The chemical problem here is a mixed surface. The target is the Fe-S cluster assembly iron-binding protein IscA from a Chloroflexota bacterium, and the binder is a nanobody of 116 residues. The site offers a helix carrying Asp18 and His19, a strand running through Met39, Thr40 and Ile41, a nearby Arg30, and a loop where Gly83, Gly84 and Gly85 lead into Phe86. A binder has to satisfy charge, grease and exposed backbone side by side.

Target sequence: MVQITERASTELRRLLTDHFARPQQGVRLRLNDAGDLAMTIDVPHAGDSIIRRDNLPVLIVDGRLAARLAQRVLDYPAESGTGGGFSLRWRTSEQPQQ

Starting binder sequence: QVQLVESGGGLVRTGGSLRLSCAASGSNVRIDIVKWYRQAPGLQREWIATIRNSSSLLYASSVEGRFTGSRENEETVYLYLNNLEPEDTAVYYCEVKLVGSSPPYWGQGTQVTVSS

Modelled complex:
Amino acid sequence: MVQITERASTELRRLLTDHFARPQQGVRLRLNDAGDLAMTIDVPHAGDSIIRRDNLPVLIVDGRLAARLAQRVLDYPAESGTGGGFSLRWRTSEQPQQ
Amino acid sequence: QVQLVESGGGLVRTGGSLRLSCAASGSNVRIDIVKWYRQAPGLQREWIATIRNSSSLLYASSVEGRFTGSRENEETVYLYLNNLEPEDTAVYYCEVKLVGSSPPYWGQGTQVTVSS
């Protein structure tokens, strides 16, 4: 299961609100071969891994992608200038992340 | 004082590509979020993409995988349209919210025409 930070969770919820998502909808994460993130608004399907907050979907990842991301953390780090946005990084068991 | 200009539209063949630009001008403007919409003749305006930061990108399912947003700087956002089809023919608009709790601003639109 991919992990998300609190700031990533906050931004995902903001995206859902800004696009008038229904309660059963969450943000579906996609990843191309180059590792670029893409997102859509979708409902859970059978076999999906779902991260919930307040019993509502926040992040949806299909089972195959969820297995690939098991040691990753989705974060939303602040950057100066034109930067910023969602990032995937490696989870480390030696040092806590976020 | 803030002006938005969409540009980059044009006539292309099916399978072609275009890069649309949404540029804000004015004193010390900084884009927070851009939403792209399109409106084909006789149809309602359709949301297609949202770009906040260089890696915070959300797409409508109808364009996901074909269209890609990117943020060039604090004043300019691009939307790359790939594998265009005649059904993508529309006027494309950007809606911009600036940093600092601004009301949204709209551009005049840029025409995209895809021929078979």
């Amino acid at each position: 299961m991919v992990q998300i930070t609190e700031r990533a969770s906050t931004e995902l919820r903001r995206l859902l609100t800004d696009h008038f998502a229904r309660p059963q909808q969450g943000v579906r994460l996609r990843l191309n071969d180059a590792g670029d993130l893409a997102m859509t608004i979708d409902v859970p399907h059978a076999g999906d891994s779902i991260i919930r907050r307040d019993n509502l979907p926040v992040l949806i990842v299909d089972g195959r992608l969820a297995a690939r991301l098991a040691q990753r953390v989705l974060d939303y780090p602040a950057e100066s200038g034109t930067g910023g946005g969602f990032s995937l990084r490696w989870r480390t068991s030696e040092q806590p992340q976020q | 004082q803030v002006q938005l200009v969409e540009s980059g539209g044009g006539l292309v063949r099916t399978g072609g590509s275009l890069r649309l630009s949404c540029a804000a001008s004015g004193s010390n403007v900084r884009i927070d979020i851009v939403k792209w919409y399109r409106q084909a003749p006789g149809l309602q305006r359709e949301w297609i993409a949202t770009i906040r930061n260089s890696s915070s990108l959300l797409y409508a399912s109808s364009v996901e995988g074909r269209f890609t947003g990117s943020r060039e700087n604090e004043e300019t956002v691009y939307l790359y349209l790939n594998n265009l089809e005649p059904e993508d023919t529309a006027v494309y608009y950007c809606e911009v919210k600036l940093v600092g709790s601004s009301p949204p601003y709209w551009g005049q639109g840029t025409q995209v025409t895809v021929s078979s």

Both chains are numbered sequentially as shown, not by an antibody scheme. All structures and binding outcomes here are computed; none is measured.

In the starting model, the binder's Leu58 packs on target His19, Met39, Thr40 and Ile41. Around it, binder Lys35, Thr50, Arg52 and Ser55 hydrogen-bond to the target, and binder Glu64 forms a salt bridge with target Arg30. Each mutant below is built on the parent sequence, meaning the best design so far, which is replaced only when a mutant is predicted to bind better.

We begin in CDR2 with L58W. Binding of the binder after this swap is predicted to be worse than that of the parent sequence. Leu58 sits against target His19, Met39, Thr40 and Ile41. The model finds no dependable placement for the Trp58 mutant, so its new contacts cannot be read; the larger ring system is probably too bulky here.

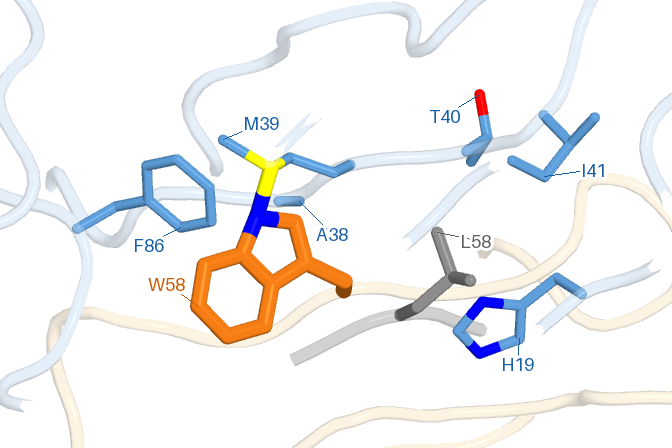
Close-up of L58W, with the old side chain gray, the new one orange and target residues blue, including His19, Met39, Thr40 and Ile41. The close-ups each come from a single predicted structure, whose polar contacts are dashed; the discussion ignores those that don't recur across predictions.

Next comes S55V, also in CDR2. Our model suggests that this swap hinders recognition of the target. The Ser55 side chain hydrogen-bonds to the backbone of target Phe86. Valine has no polar group to replace that bond, which likely accounts for the loss, though the mutant's own pose is uncertain.

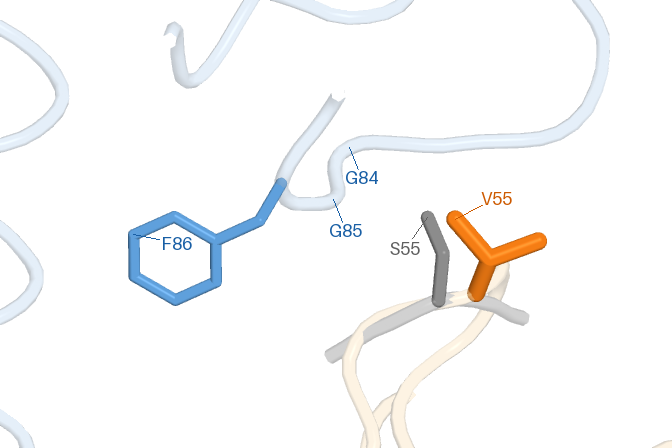
Close-up of S55V beside target Gly84, Gly85 and Phe86.

Two positions earlier in the same loop is N53I. This variant is predicted to be a weaker binder than the parent sequence. Asn53 makes only slight contact with target Gly83, Gly84 and Gly85. A greasy isoleucine probably suits this exposed, polar backbone poorly, but no reliable contacts are available for it.

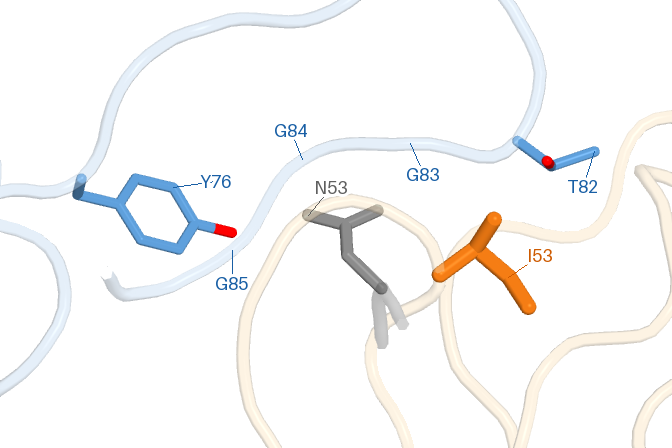
Close-up of N53I, with the mutant laid onto the earlier design's pose, near target Tyr76, Thr82, Gly83, Gly84 and Gly85.

Back at position 58, the swap is L58V. The binder bearing it is expected to stick to the target worse than the parent sequence does. Leucine's packing on target His19, Met39, Thr40 and Ile41 is again what is at stake. Valine is still greasy but smaller, so it may fill the space less well; the modelled pose is not firm enough to check.

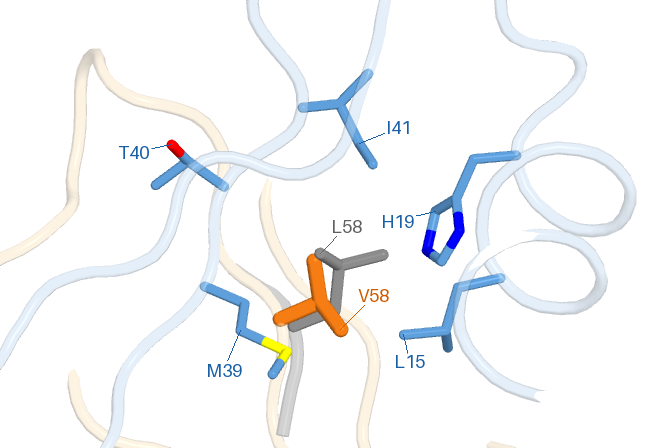
Close-up of L58V with target Leu15, His19, Met39, Thr40 and Ile41.

The neighboring residue is changed by L57F. What follows for binding, by prediction, is impairment. Leu57 only grazes target Ala38 and Met39, so there is little direct contact to lose. The added bulk of phenylalanine may disturb its neighbors, but without a trustworthy pose this stays a guess.

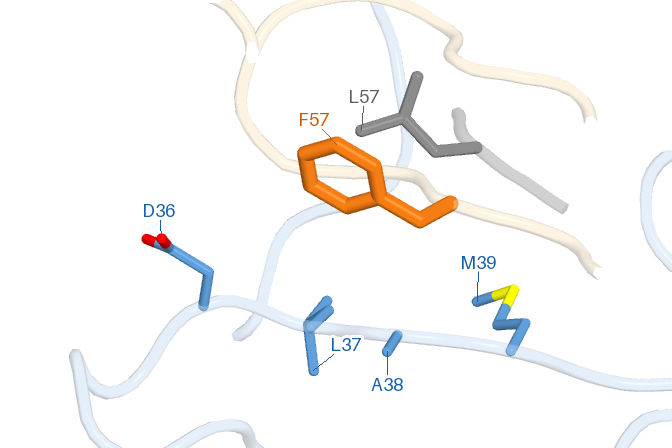
Close-up of L57F near target Asp36, Leu37, Ala38 and Met39.

At the end of this stretch we try Y59G. Binding of the binder after the swap is predicted to be worse than that of the parent sequence. Tyr59 pairs with target Met39 backbone to backbone, a bond that glycine could in principle also make. The loss therefore probably reflects the missing aromatic side chain, although the mutant's contacts are unresolved.

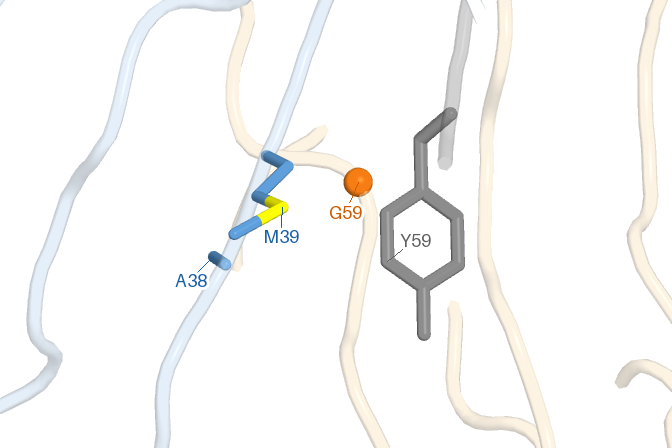
Close-up of Y59G beside target Ala38 and Met39.

Position 55 returns with S55D. Our model suggests that this swap, too, hinders recognition of the target. Ser55 uses its side chain to reach the backbone of target Phe86. Aspartate is polar as well, so polarity alone is not enough; its extra size and negative charge are the likely trouble. No settled pose emerges.

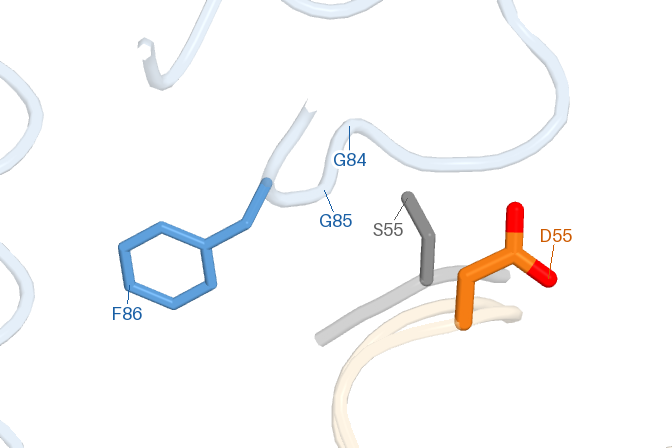
Close-up of S55D with target Gly84, Gly85 and Phe86.

At the start of CDR2 sits T50L. This variant is predicted to be a weaker binder than the parent sequence. Thr50 both hydrogen-bonds to and packs on target His19. Leucine can offer grease but no hydrogen bond from its side chain, a plausible reason for the loss, even though the model cannot place it securely.

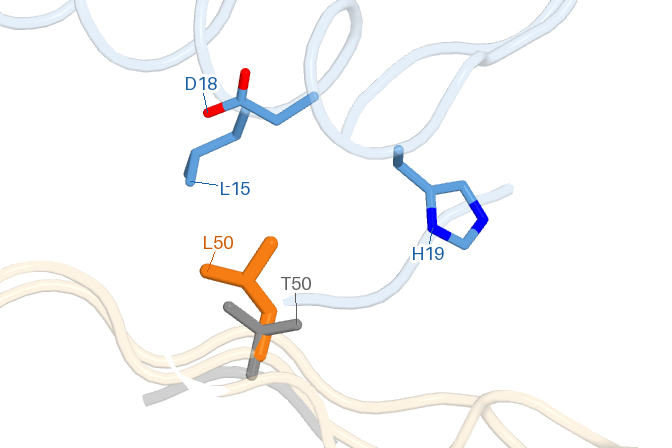
Close-up of T50L near target Leu15, Asp18 and His19.

Another aromatic residue is tested at position 58 with L58F. The binder bearing it is expected to stick to the target worse than the parent sequence does. Phenylalanine keeps the greasy character that meets target Met39 and Ile41, so the difference in size and shape is the likelier problem. Its actual contacts remain unclear.

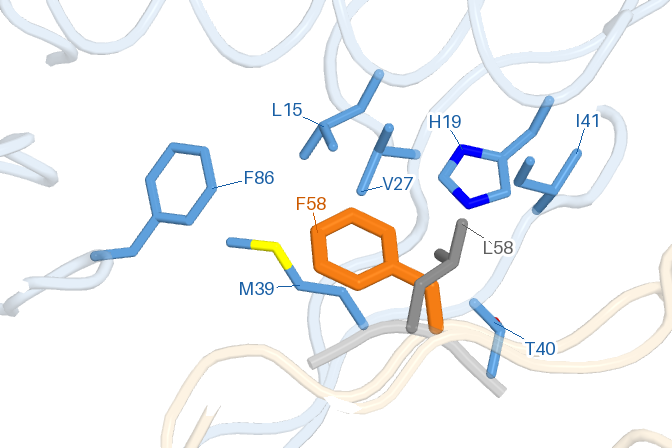
Close-up of L58F among target Leu15, His19, Val27, Met39, Thr40, Ile41 and Phe86.

The same position now takes a charge, through L58E. What follows for binding is, by prediction, impairment. Leucine's packing against target Met39 and Ile41 is greasy contact, and a negatively charged side chain is probably costly to bury there. The mutant has no well-defined pose.

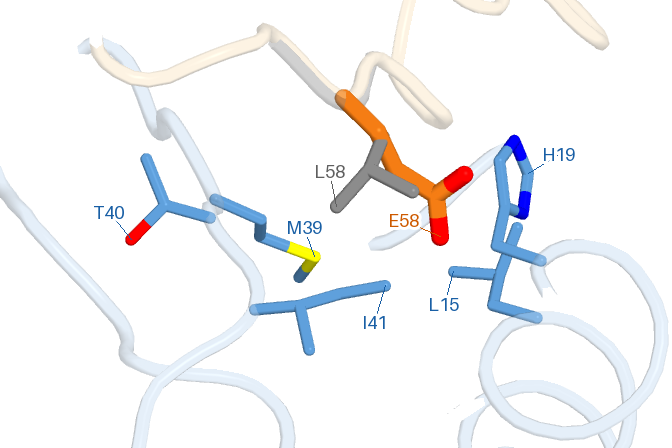
Close-up of L58E, with the mutant laid onto the earlier design's pose, near target Leu15, His19, Met39, Thr40 and Ile41.

In CDR1 we meet K35R. Binding of the binder after this swap is predicted to be worse than that of the parent sequence. The Lys35 side chain hydrogen-bonds to the backbone of target Asp18. Arginine keeps the positive charge, so charge is not the whole story; its larger head group may fit less well. The model leaves its contacts undecided.

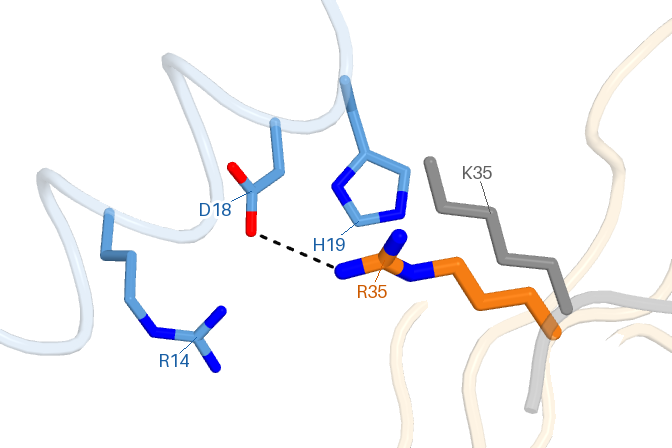
Close-up of K35R with target Arg14, Asp18 and His19.

Returning to CDR2, the swap is R52D. Our model suggests that it hinders recognition of the target. Arg52 hydrogen-bonds to target Tyr76. Aspartate is shorter and reverses the charge, either of which could cost that contact, and the mutant's placement is too uncertain to separate them.

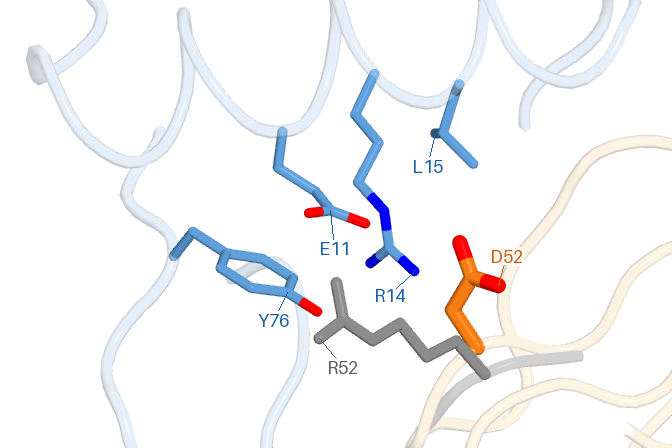
Close-up of R52D, with the mutant laid onto the earlier design's pose, near target Glu11, Arg14, Leu15 and Tyr76.

Position 50 is revisited with T50N. This variant is predicted to be a weaker binder than the parent sequence. Threonine's hydrogen bond and packing both involve target His19. Asparagine is polar too, so a polar group is evidently not sufficient; its different size and shape may spoil the fit. No firm pose supports a closer reading.

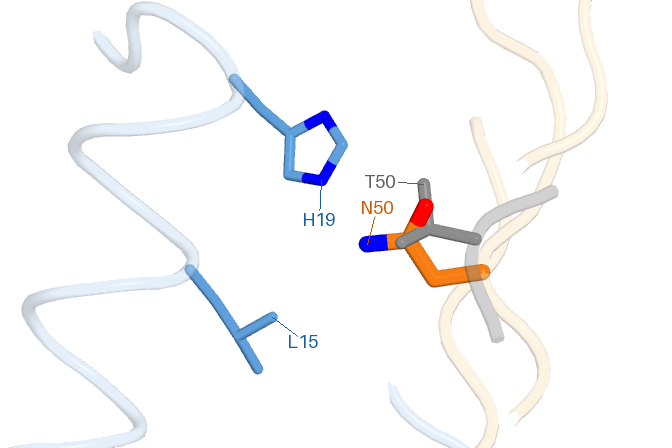
Close-up of T50N beside target Leu15 and His19.

Position 52 now receives R52K. The binder bearing this swap is expected to stick to the target far better than the parent sequence does, and it becomes the new parent. Yet Lys52 loses arginine's hydrogen bond to target Tyr76 and only skims Tyr76, Thr82 and Gly84. Gains appear elsewhere: binder Ser55 packs on target Gly85 and pairs backbone to backbone with Phe86, while binder Tyr59 packs on Ala38. Perhaps the smaller positive side chain lets the loop settle, but the contacts do not prove it.

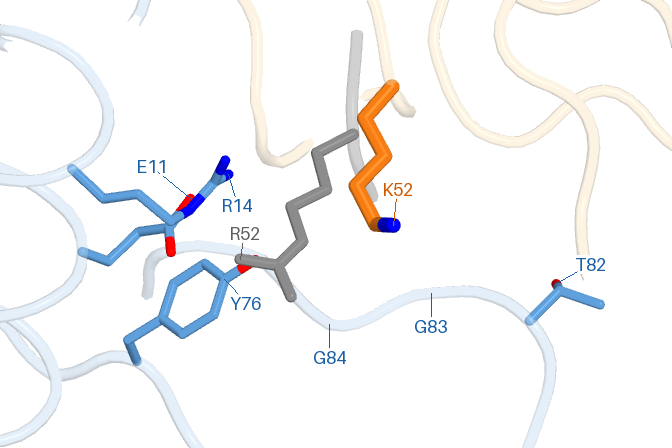
Close-up of R52K with target Glu11, Arg14, Tyr76, Thr82, Gly83 and Gly84.

In CDR1, the binder is changed by I33R. What follows for binding is a predicted enhancement, and this mutant becomes the parent. Neither Ile33 nor Arg33 shows a steady contact with the target, so the contacts do not explain the gain.

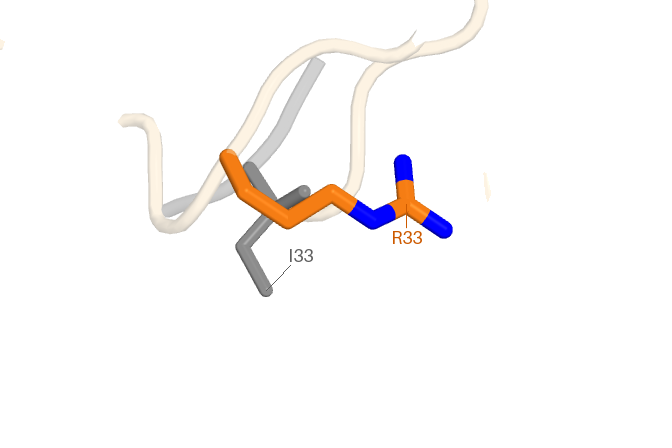
Close-up of I33R, where no target residue is close enough to be drawn.

The next swap, in CDR2, is S56W. Binding of the binder after it is predicted to be better than that of the parent sequence, and the swap is carried forward. Ser56 merely brushes target Gly85 and Phe86. Trp56 hydrogen-bonds to target Glu11 and packs on Leu15, Met39, Tyr76 and Phe86. This broad aromatic contact likely outweighs two losses, the packing of binder Trp47 on Ile41 and of binder Lys52 on Gly84.

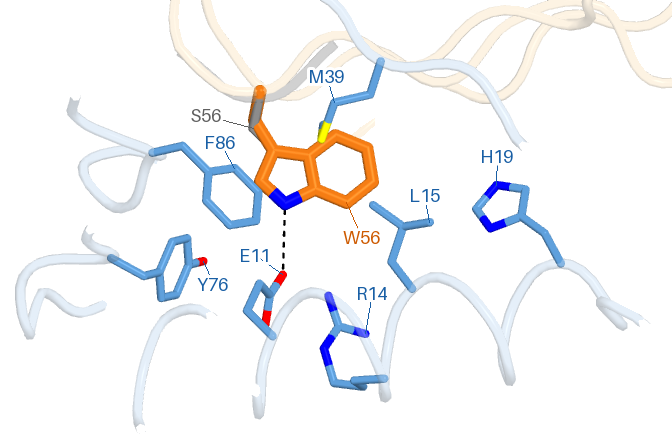
Close-up of S56W among target Glu11, Arg14, Leu15, His19, Met39, Tyr76 and Phe86.

CDR1 is tested again with I31H. Our model suggests that this swap does not noticeably affect recognition of the target, so the parent sequence stays. Ile31's slight touch on target Thr82 disappears. In the mutant, binder Asp32 packs on Thr82, and binder Arg33 forms a salt bridge with Glu11 and a hydrogen bond with Tyr76. Why these gains bring no predicted benefit is not clear from the contacts.

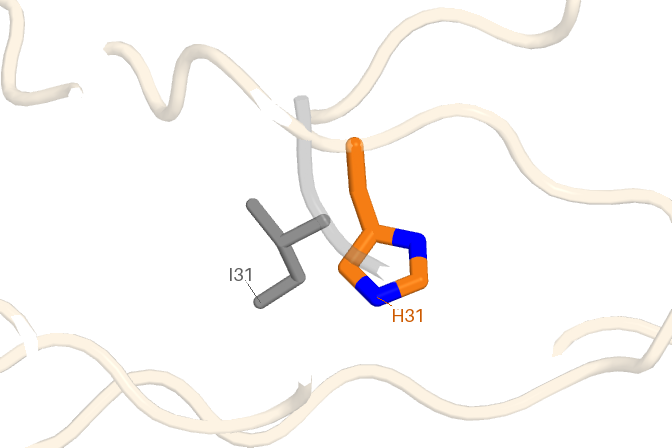
Close-up of I31H, with the old binder laid onto the new pose and no target residue close enough to be drawn.

Position 58 comes up once more, with L58R. This variant is predicted to be a far weaker binder than the parent sequence. In the current parent, Leu58 packs on target Leu15 as well as His19, Met39, Thr40 and Ile41. A large, charged arginine is probably a poor match for such greasy surroundings, though no dependable pose shows where it goes.

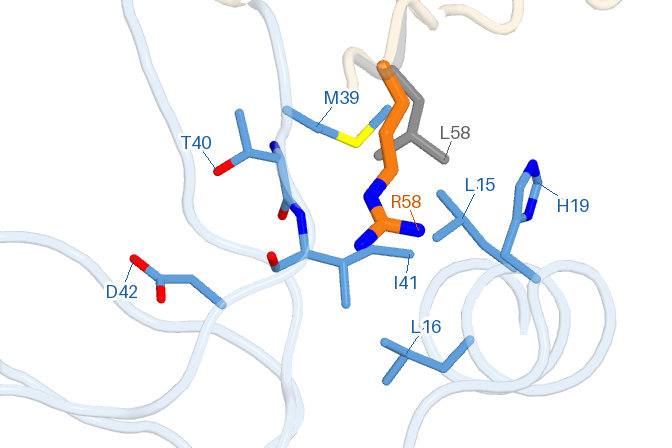
Close-up of L58R, with the mutant laid onto the earlier design's pose, near target Leu15, Leu16, His19, Met39, Thr40, Ile41 and Asp42.

The best design overall is therefore the parent sequence carrying I33R/R52K/S56W, predicted to bind far better than the starting binder.

Final binder sequence: QVQLVESGGGLVRTGGSLRLSCAASGSNVRIDRVKWYRQAPGLQREWIATIKNSSWLLYASSVEGRFTGSRENEETVYLYLNNLEPEDTAVYYCEVKLVGSSPPYWGQGTQVTVSS

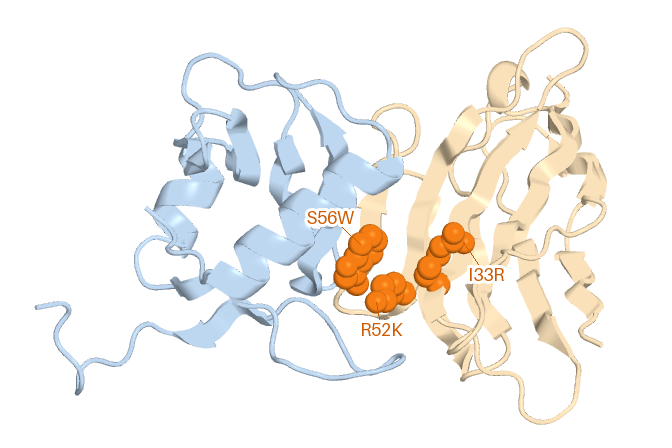
The whole final complex, with the target pale blue, the binder pale orange and the side chains that differ from the start shown as orange spheres.

What, then, does this target want from a binder? The predictions favor leucine at binder position 58, against target Leu15, His19, Met39 and Ile41: smaller, aromatic and charged replacements all fare worse. They favor a broad aromatic at position 56, where tryptophan reaches target Glu11, Leu15, Met39, Tyr76 and Phe86.

Around that core, the favored side chains are specific. Position 50 prefers threonine beside target His19, since both a greasy and another polar residue lose out. Position 55 prefers small, neutral serine near Gly85 and Phe86. Position 35 prefers lysine facing Asp18, and even arginine is predicted to be worse. Position 52 favors lysine over arginine, and aspartate does poorly, though lysine's advantage is not explained by its own contacts. Arginine at position 33 also helps in prediction, for reasons still open.

Asparagine at 53, which in the final model hydrogen-bonds to the backbone of target Thr82 and Gly84, is better left polar than made greasy. Leu57 and Tyr59 are also best kept: both pair with the backbone of target Met39 in the final model, and the one replacement tried at each is predicted to weaken binding. Binder Glu64 holds its salt bridge with target Arg30 throughout, but no swap tests it. Above all, the predictions advise against placing charge at position 58, or assuming that a chemically similar residue will fit in place of Thr50 or Lys35.